Designing a minibinder against a cupin domain protein

A loop methionine, with proline, leucine and isoleucine side chains nearby and acidic residues around them, marks the binding site on the target, a cupin type-2 domain-containing protein from Gammaproteobacteria.

The target sequence is: MNAKRNITTLIASGLLALSSLLPMAAQAGDHGAPTKAFTYAMDDNRLEWMNCPAFFAKGCQLAILQGDPSKPNSDVIFKTPGNYDLPEHWHSSAERMILIAGELDLSYEGQPTINIKPGMYIYGPAKLPHSGRCVSAEPCQLFIAFEGPLDAHEGHGH

The starting design, a 64-residue minibinder, is: QEERRRRQREIAREEIRESYKKYKKARREARKNPTEESKRKLKMRRLMYLAYEGMFGPEVPPPR

Backbone model:
């Protein structure tokens, strides 16, 4: 609630009125999130794997677990081979992450390298360049929830 | 380094093109035979195409 802006109840009331005026269309557009629980195993054959951007070496893959990647709040699994370098890149969106398997070194610009083991949480701020390496012989698997749309940009910034 | 970036853009265009072809095929199939499976596949292929656009978009040429 942003009382400092002195934006009166019009914003809150207007949003409520819009919801009541467009019930069917609003459900389709505004609430595209799933309405039933579901699960994926990491080897689930319903997952469809995508190649990582071309500036990544071959072998890196992504799978969408849920959400529209052109909108906020999509969830993905990022998977690499073992002994694999992550090139320096950044995203327009922050990443909320947990390492599921393997052992991963991450280096965010201006910060020491962080060694990450399974079960560790990582918050990657929007627009902060980072690089890394899957240092285990086993593949690395990283759950990522993107706060905004999914993208990736090579280098340290533009 | 220009040749590396040019090759990366070519790869990106092919991935985007292939994902779009798969999306269009799934769309045609769901229109012809709308089952829960064909609808699920269509949704996933659309999301994959959108993800490739977001991930690879900076590597494609600017609009004409």
């Amino acid at each position: 609630m942003n009382a400092k802006r002195n934006i009166t109840t019009l914003i809150a009331s207007g949003l409520l009125a819009l919801s009541s005026l467009l019930p069917m269309a609003a459900q389709a557009g505004d609430h595209g999130a799933p309405t039933k629980a579901f699960t994926y195993a990491m080897d689930d054959n319903r997952l469809e794997w995508m190649n990582c951007p071309a500036f990544f070496a071959k072998g890196c893959q992504l799978a969408i677990l849920q959400g529209d990647p052109s909108k906020p709040n999509s969830d993905v699994i990022f998977k690499t081979p073992g002994n694999y370098d992550l090139p320096e890149h950044w995203h327009s969106s922050a990443e909320r992450m947990i390492l599921i398997a393997g052992e991963l070194d991450l280096s965010y610009e201006g910060q020491p390298t962080i060694n990450i083991k399974p079960g560790m949480y990582i918050y990657g701020p929007a627009k902060l360049p980072h690089s890394g390496r899957c240092v285990s012989a086993e593949p690395c698997q990283l759950f990522i929830a993107f706060e905004g749309p999914l993208d990736a940009h090579e280098g340290h910034g533009h | 380094q220009e040749e590396r970036r040019r090759r990366q853009r070519e790869i990106a265009r092919e991935e985007i093109r292939e994902s779009y072809k798969k999306y269009k095929k799934a769309r045609r199939e769901a229109r012809k035979n709308p089952t829960e499976e064909s609808k699920r596949k269509l949704k996933m292929r659309r999301l994959m195409y959108l993800a490739y656009e977001g991930m690879f978009g900076p590597e494609v040429p600017p609009p004409r």

All structures and effects described here come from computation, not from experiment.

At the start, the binder's second helix lies across target Met50, Pro53, Leu62, Ile64, Pro69 and Leu150, and also meets Glu48 and Asp68. Its first helix reaches target Asn51, Ala54, Phe55 and Glu154.

1. What does Arg31Glu do in the binder's first helix? The prediction is essentially unchanged. Neither side chain keeps a contact with the target, which probably explains why reversing the charge matters so little. The starting design is retained.

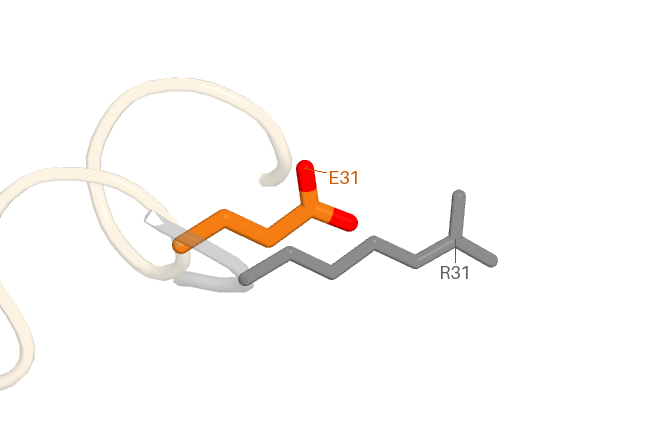
Arg31Glu, with the old side chain gray and the new one orange; target residues, blue in other close-ups, are too distant to appear. Here and below, any dashes link polar atoms that lie close in one sampled model; the text follows the consensus of the predictions, so the two can differ.

2. Does the same reversal in the second helix, Arg46Glu, matter? Its predicted effect is neutral, and it is not kept. The arginine only grazes target Asp68, and the glutamate has no lasting partner, so there seems to be little to lose.

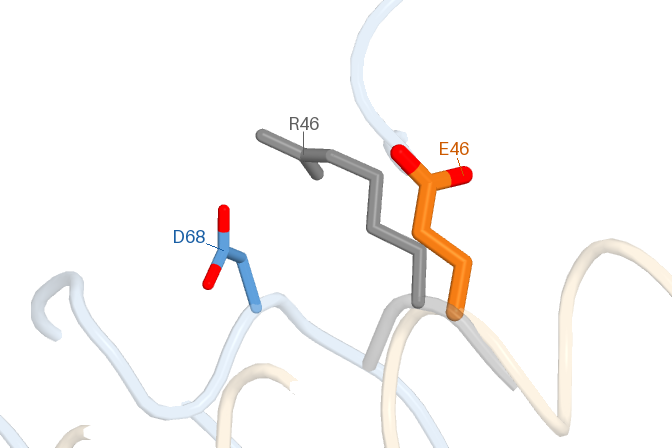
Arg46Glu beside target Asp68.

3. How does Ala51Pro/Tyr52Asp fare in the second helix? It is predicted to bind far worse and is dropped. Binder Ala51 originally rests against target Met50 and Pro69, while Tyr52 lies on target Met50 and hydrogen-bonds to the Asn51 backbone. The new design cannot be placed reliably, so its contacts are unknown. Proline may distort the helix, and aspartate may put a charge against a nonpolar surface, but their effects cannot be separated.

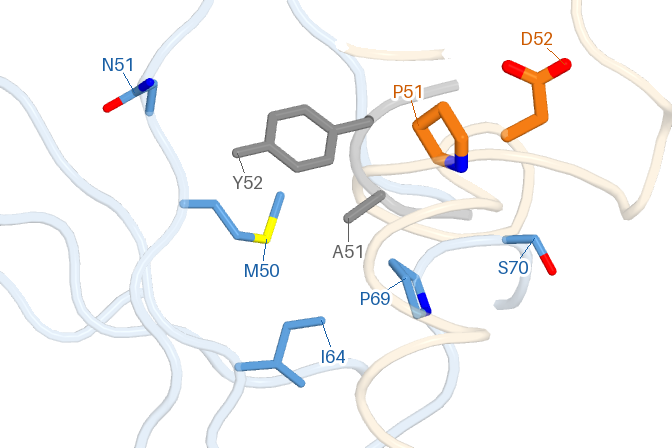
Ala51Pro/Tyr52Asp laid onto the earlier pose, with target Met50, Asn51 and Pro69.

4. What about Leu50Ile/Tyr52Arg in the same stretch? The pair comes out level in the prediction and is not adopted. Leucine only brushes target Asp68 and Pro69, whereas isoleucine settles against Pro69 and Ser70. Arginine still touches target Met50 but lacks tyrosine's hydrogen bond to Asn51. The changes may offset each other, or each may matter little.

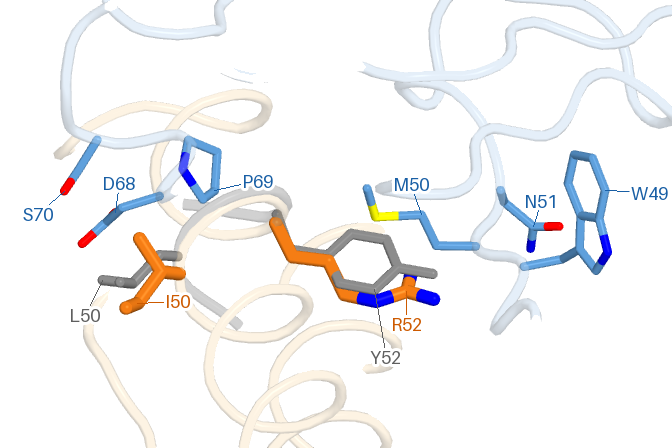
Leu50Ile/Tyr52Arg with target Met50, Asn51, Asp68, Pro69 and Ser70.

5. What happens with Tyr52Gln alone? It is expected to bind about as well as the start, which stays in place. Glutamine keeps the contact with target Met50, and binder Met55 now touches that residue too. The hydrogen bond to target Asn51 disappears again, suggesting that neither it nor the aromatic ring is essential.

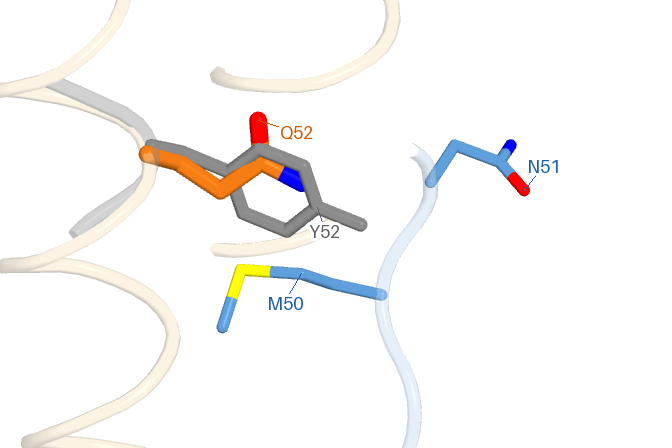
Tyr52Gln near target Met50 and Asn51.

6. How does the first helix respond to Ile11Thr? The substitution is computed to be neutral and is set aside. Threonine is smaller and more polar than isoleucine, yet it meets the same target residue, Ala54.

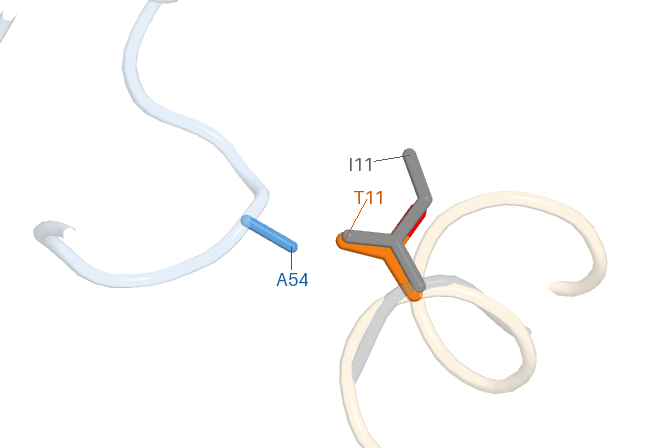
Ile11Thr next to target Ala54.

7. What follows from Glu59Asp, late in the second helix? Predicted binding hardly moves, so glutamate stays. The side chain shortens but keeps its charge, and neither version engages the target consistently.

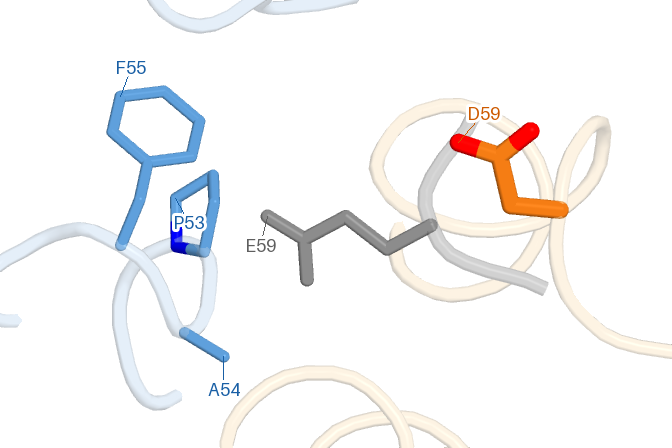
Glu59Asp with target Pro53, Ala54 and Phe55.

8. What does Met55Arg do on the second helix's contact face? The design ties with the start in the prediction and is not kept. Methionine touches target Pro53, Leu62 and Leu150, while arginine retains only Leu150, and binder Ala51 also loses target Pro69. The contacts do not explain why this thinner packing is tolerated.

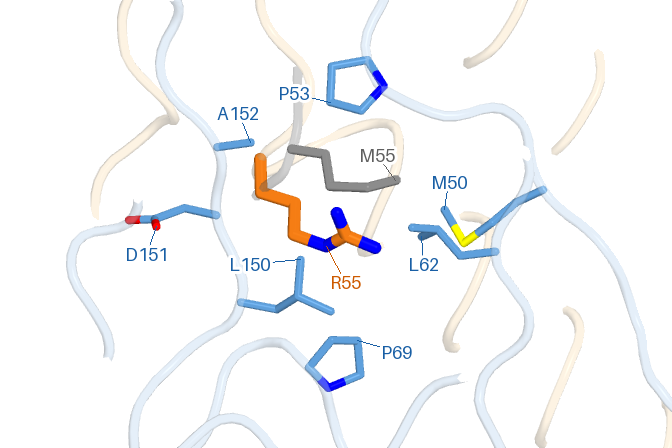
Met55Arg among target Met50, Pro53, Leu62 and Leu150.

9. And Met44Arg, earlier in that helix? It is computed to be favorable and becomes the best design so far. Methionine lies against target Glu48 and Ile64, whereas arginine forms a salt bridge with Glu48, plausibly a better match for that acidic residue. Elsewhere, binder Leu50, Ala51 and Met55 gain contacts with target Pro69, Ile64 and Met50, respectively. Binder Ala51 leaves target Met50, and target Asn51 loses its packing with binder Glu15 and its hydrogen bond with Tyr52, so the salt bridge may be only part of the reason.

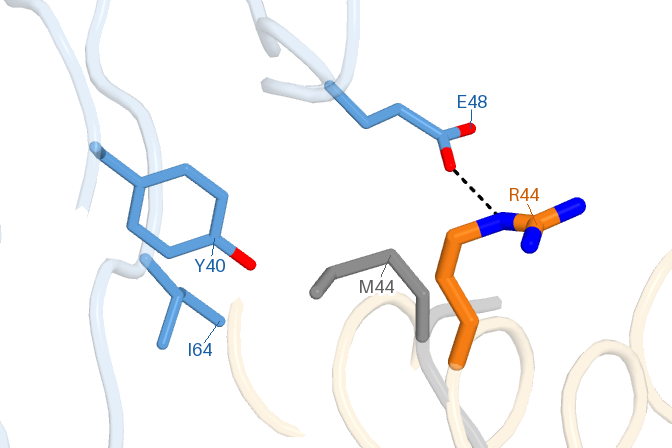
Met44Arg with target Tyr40, Glu48 and Ile64.

10. With Arg44 in place, what does Leu50His do? This design is expected to be a stronger binder, and the histidine is carried forward. Leucine leans on target Pro69, while histidine hydrogen-bonds to the flanking Asp68 and Ser70 and sits against Ser70. A ring that can donate and accept hydrogen bonds appears to suit this polar loop, even though a salt bridge between binder Arg46 and target Asp68 is lost.

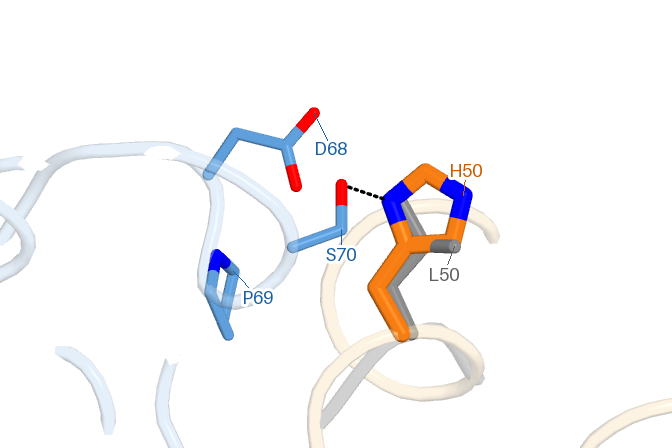
Leu50His beside target Asp68, Pro69 and Ser70.

11. How does Phe56Leu, further along the second helix, compare? It comes out behind in the prediction, so phenylalanine stays. The ring spans target Met50, Asn51, Cys52 and Pro53, whereas leucine reaches only Pro53. Both are hydrophobic, so the broad, flat surface of the ring is probably what counts.

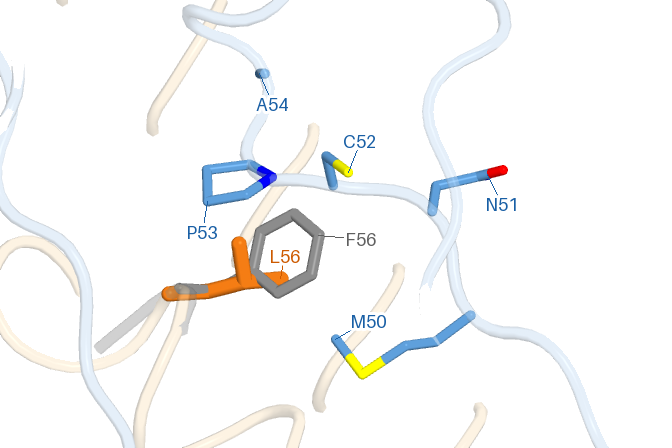
Phe56Leu along the target loop from Met50 to Ala54.

12. What comes of a longer side chain in Ala51Met? The computed result matches the best design so far, which is retained. Alanine touches target Ile64 and Pro69, and methionine adds Met50, Leu62, Ala63 and Leu150. There is evidently room here, but the extra contacts bring no clear predicted gain, perhaps because holding a flexible methionine still has a cost.

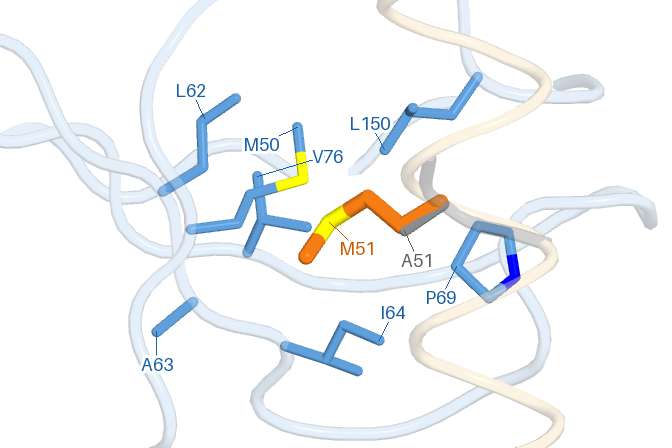
Ala51Met among target Met50, Leu62, Ile64, Pro69 and Leu150.

13. Does Glu15Ser in the first helix change anything? It is predicted to bind about equally well and is left out. By now the glutamate only skims target Asn51, and serine makes no stable contact. Binder His50 gains packing against target Asp68, without evident benefit.

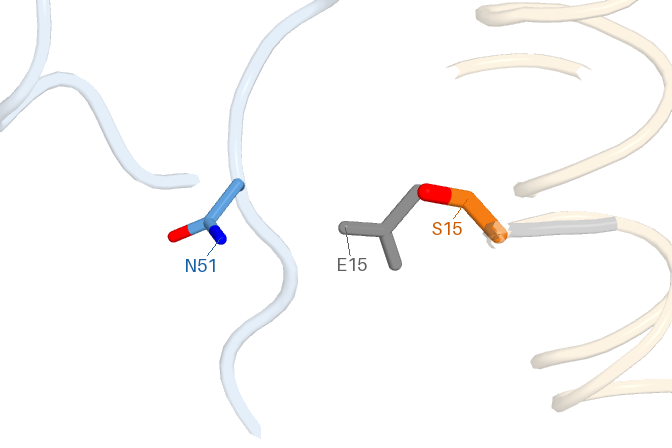
Glu15Ser near target Asn51.

14. What is the effect of Arg5Leu, near the binder's N-terminus? The prediction shows no real difference, and arginine remains. Neither residue holds on to the target. Binder Glu59 is no longer close to the like charge of target Glu154, but that relief seems unimportant.

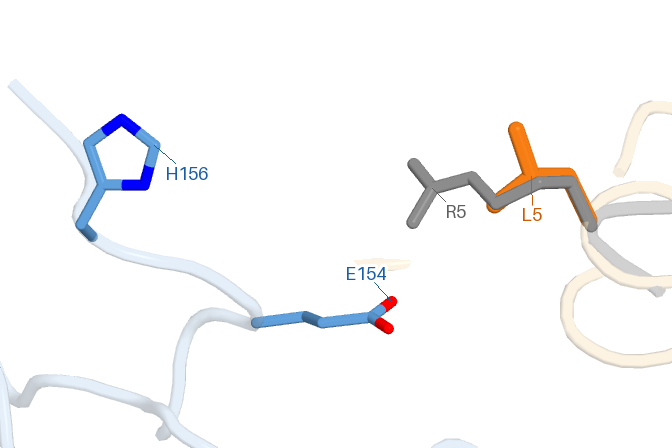
Arg5Leu with target Glu154 and His156.

15. And Arg4Lys, one position earlier? This too is computed to be neutral and is not taken up. Arginine forms a salt bridge with target Glu154 that lysine does not maintain despite its matching charge, so this pairing probably contributes little.

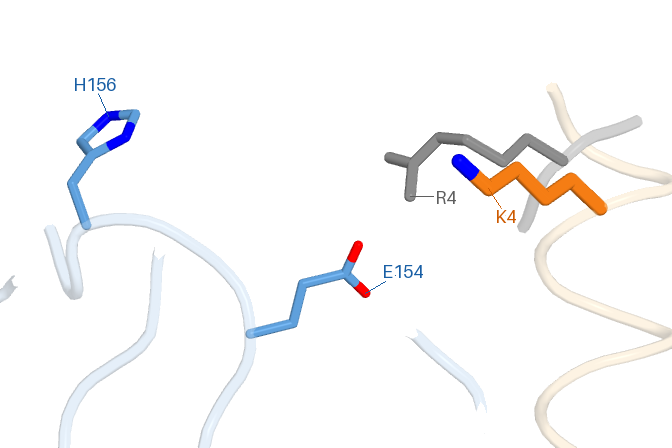
Arg4Lys with target Glu154 and His156.

16. Where does Met48Leu/Glu59Ala leave the second helix? The design draws level in the prediction, and neither substitution is kept. Leucine rests against target Glu48 as methionine does, and binder Ala51 regains target Met50. Alanine at position 59 removes a negative charge near target Glu154, again suggesting that this repulsion is minor.

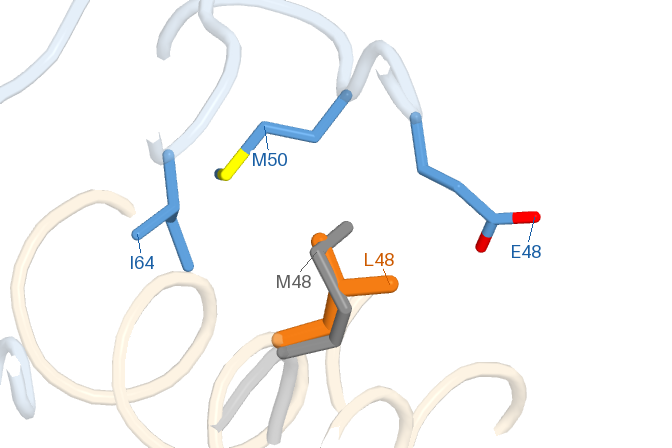
Met48Leu with target Glu48, Met50 and Ile64.

17. What does Leu47Tyr/Ala51Leu do, at positions one helical turn apart? The predicted effect is positive, and both are kept. Tyrosine preserves the contacts with target Asp68 and Pro69 and extends to Gly67. Binder Leu51 adds target Met50 and Leu150 to alanine's Ile64 and Pro69. Binder His50 gains packing with target Asp68, and binder Gly54 forms a backbone-to-backbone hydrogen bond with target Ala152, while binder Met55 and Phe56 lose target Asp151 and Cys52, respectively. Fuller coverage of the loop and nonpolar patch is a plausible cause, but neither substitution can be credited alone.

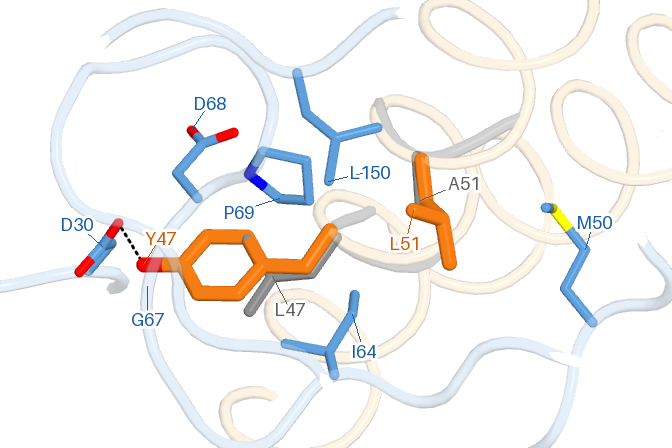
Leu47Tyr/Ala51Leu with target Met50, Ile64, Gly67, Asp68, Pro69 and Leu150.

The best design overall carries Met44Arg/Leu47Tyr/Leu50His/Ala51Leu. It is predicted to bind far better than the start, and its interface is modelled with confidence.

Its sequence is: QEERRRRQREIAREEIRESYKKYKKARREARKNPTEESKRKLKRRRYMYHLYEGMFGPEVPPPR

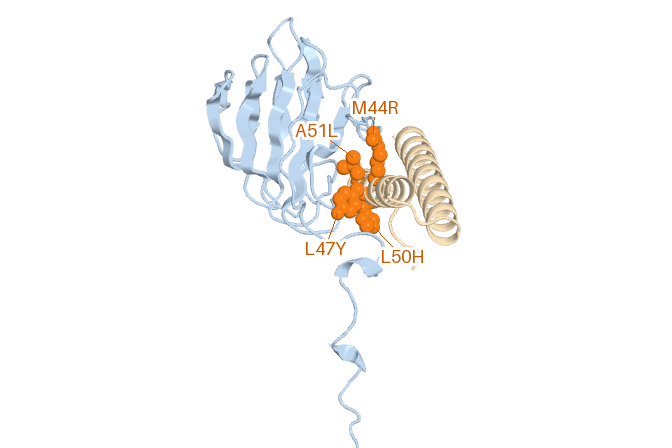
The final complex, with the target pale blue, the binder pale orange and side chains that differ from the start as orange spheres.

What does this target want from a binder? The predictions favor an interface carried by the second helix, with a nonpolar middle and polar partners at its edges. Arginine at binder position 44 pairs with target Glu48, alongside binder Arg45, and histidine at 50 hydrogen-bonds to target Asp68 and Ser70. Tyrosine at 47 and leucine at 51 are favored together, covering the target's Gly67 to Pro69 loop and its Met50, Ile64 and Leu150 patch. At binder position 56, an aromatic ring over target Met50 and Pro53 is preferred.

The predictions tolerate the substitutions tried in the first helix and at binder positions 46, 48, 55 and 59, as well as glutamine at 52, and extra contacts alone do not guarantee a gain. They argue against shrinking Phe56 to leucine and, most strongly, against combining proline at 51 with aspartate at 52.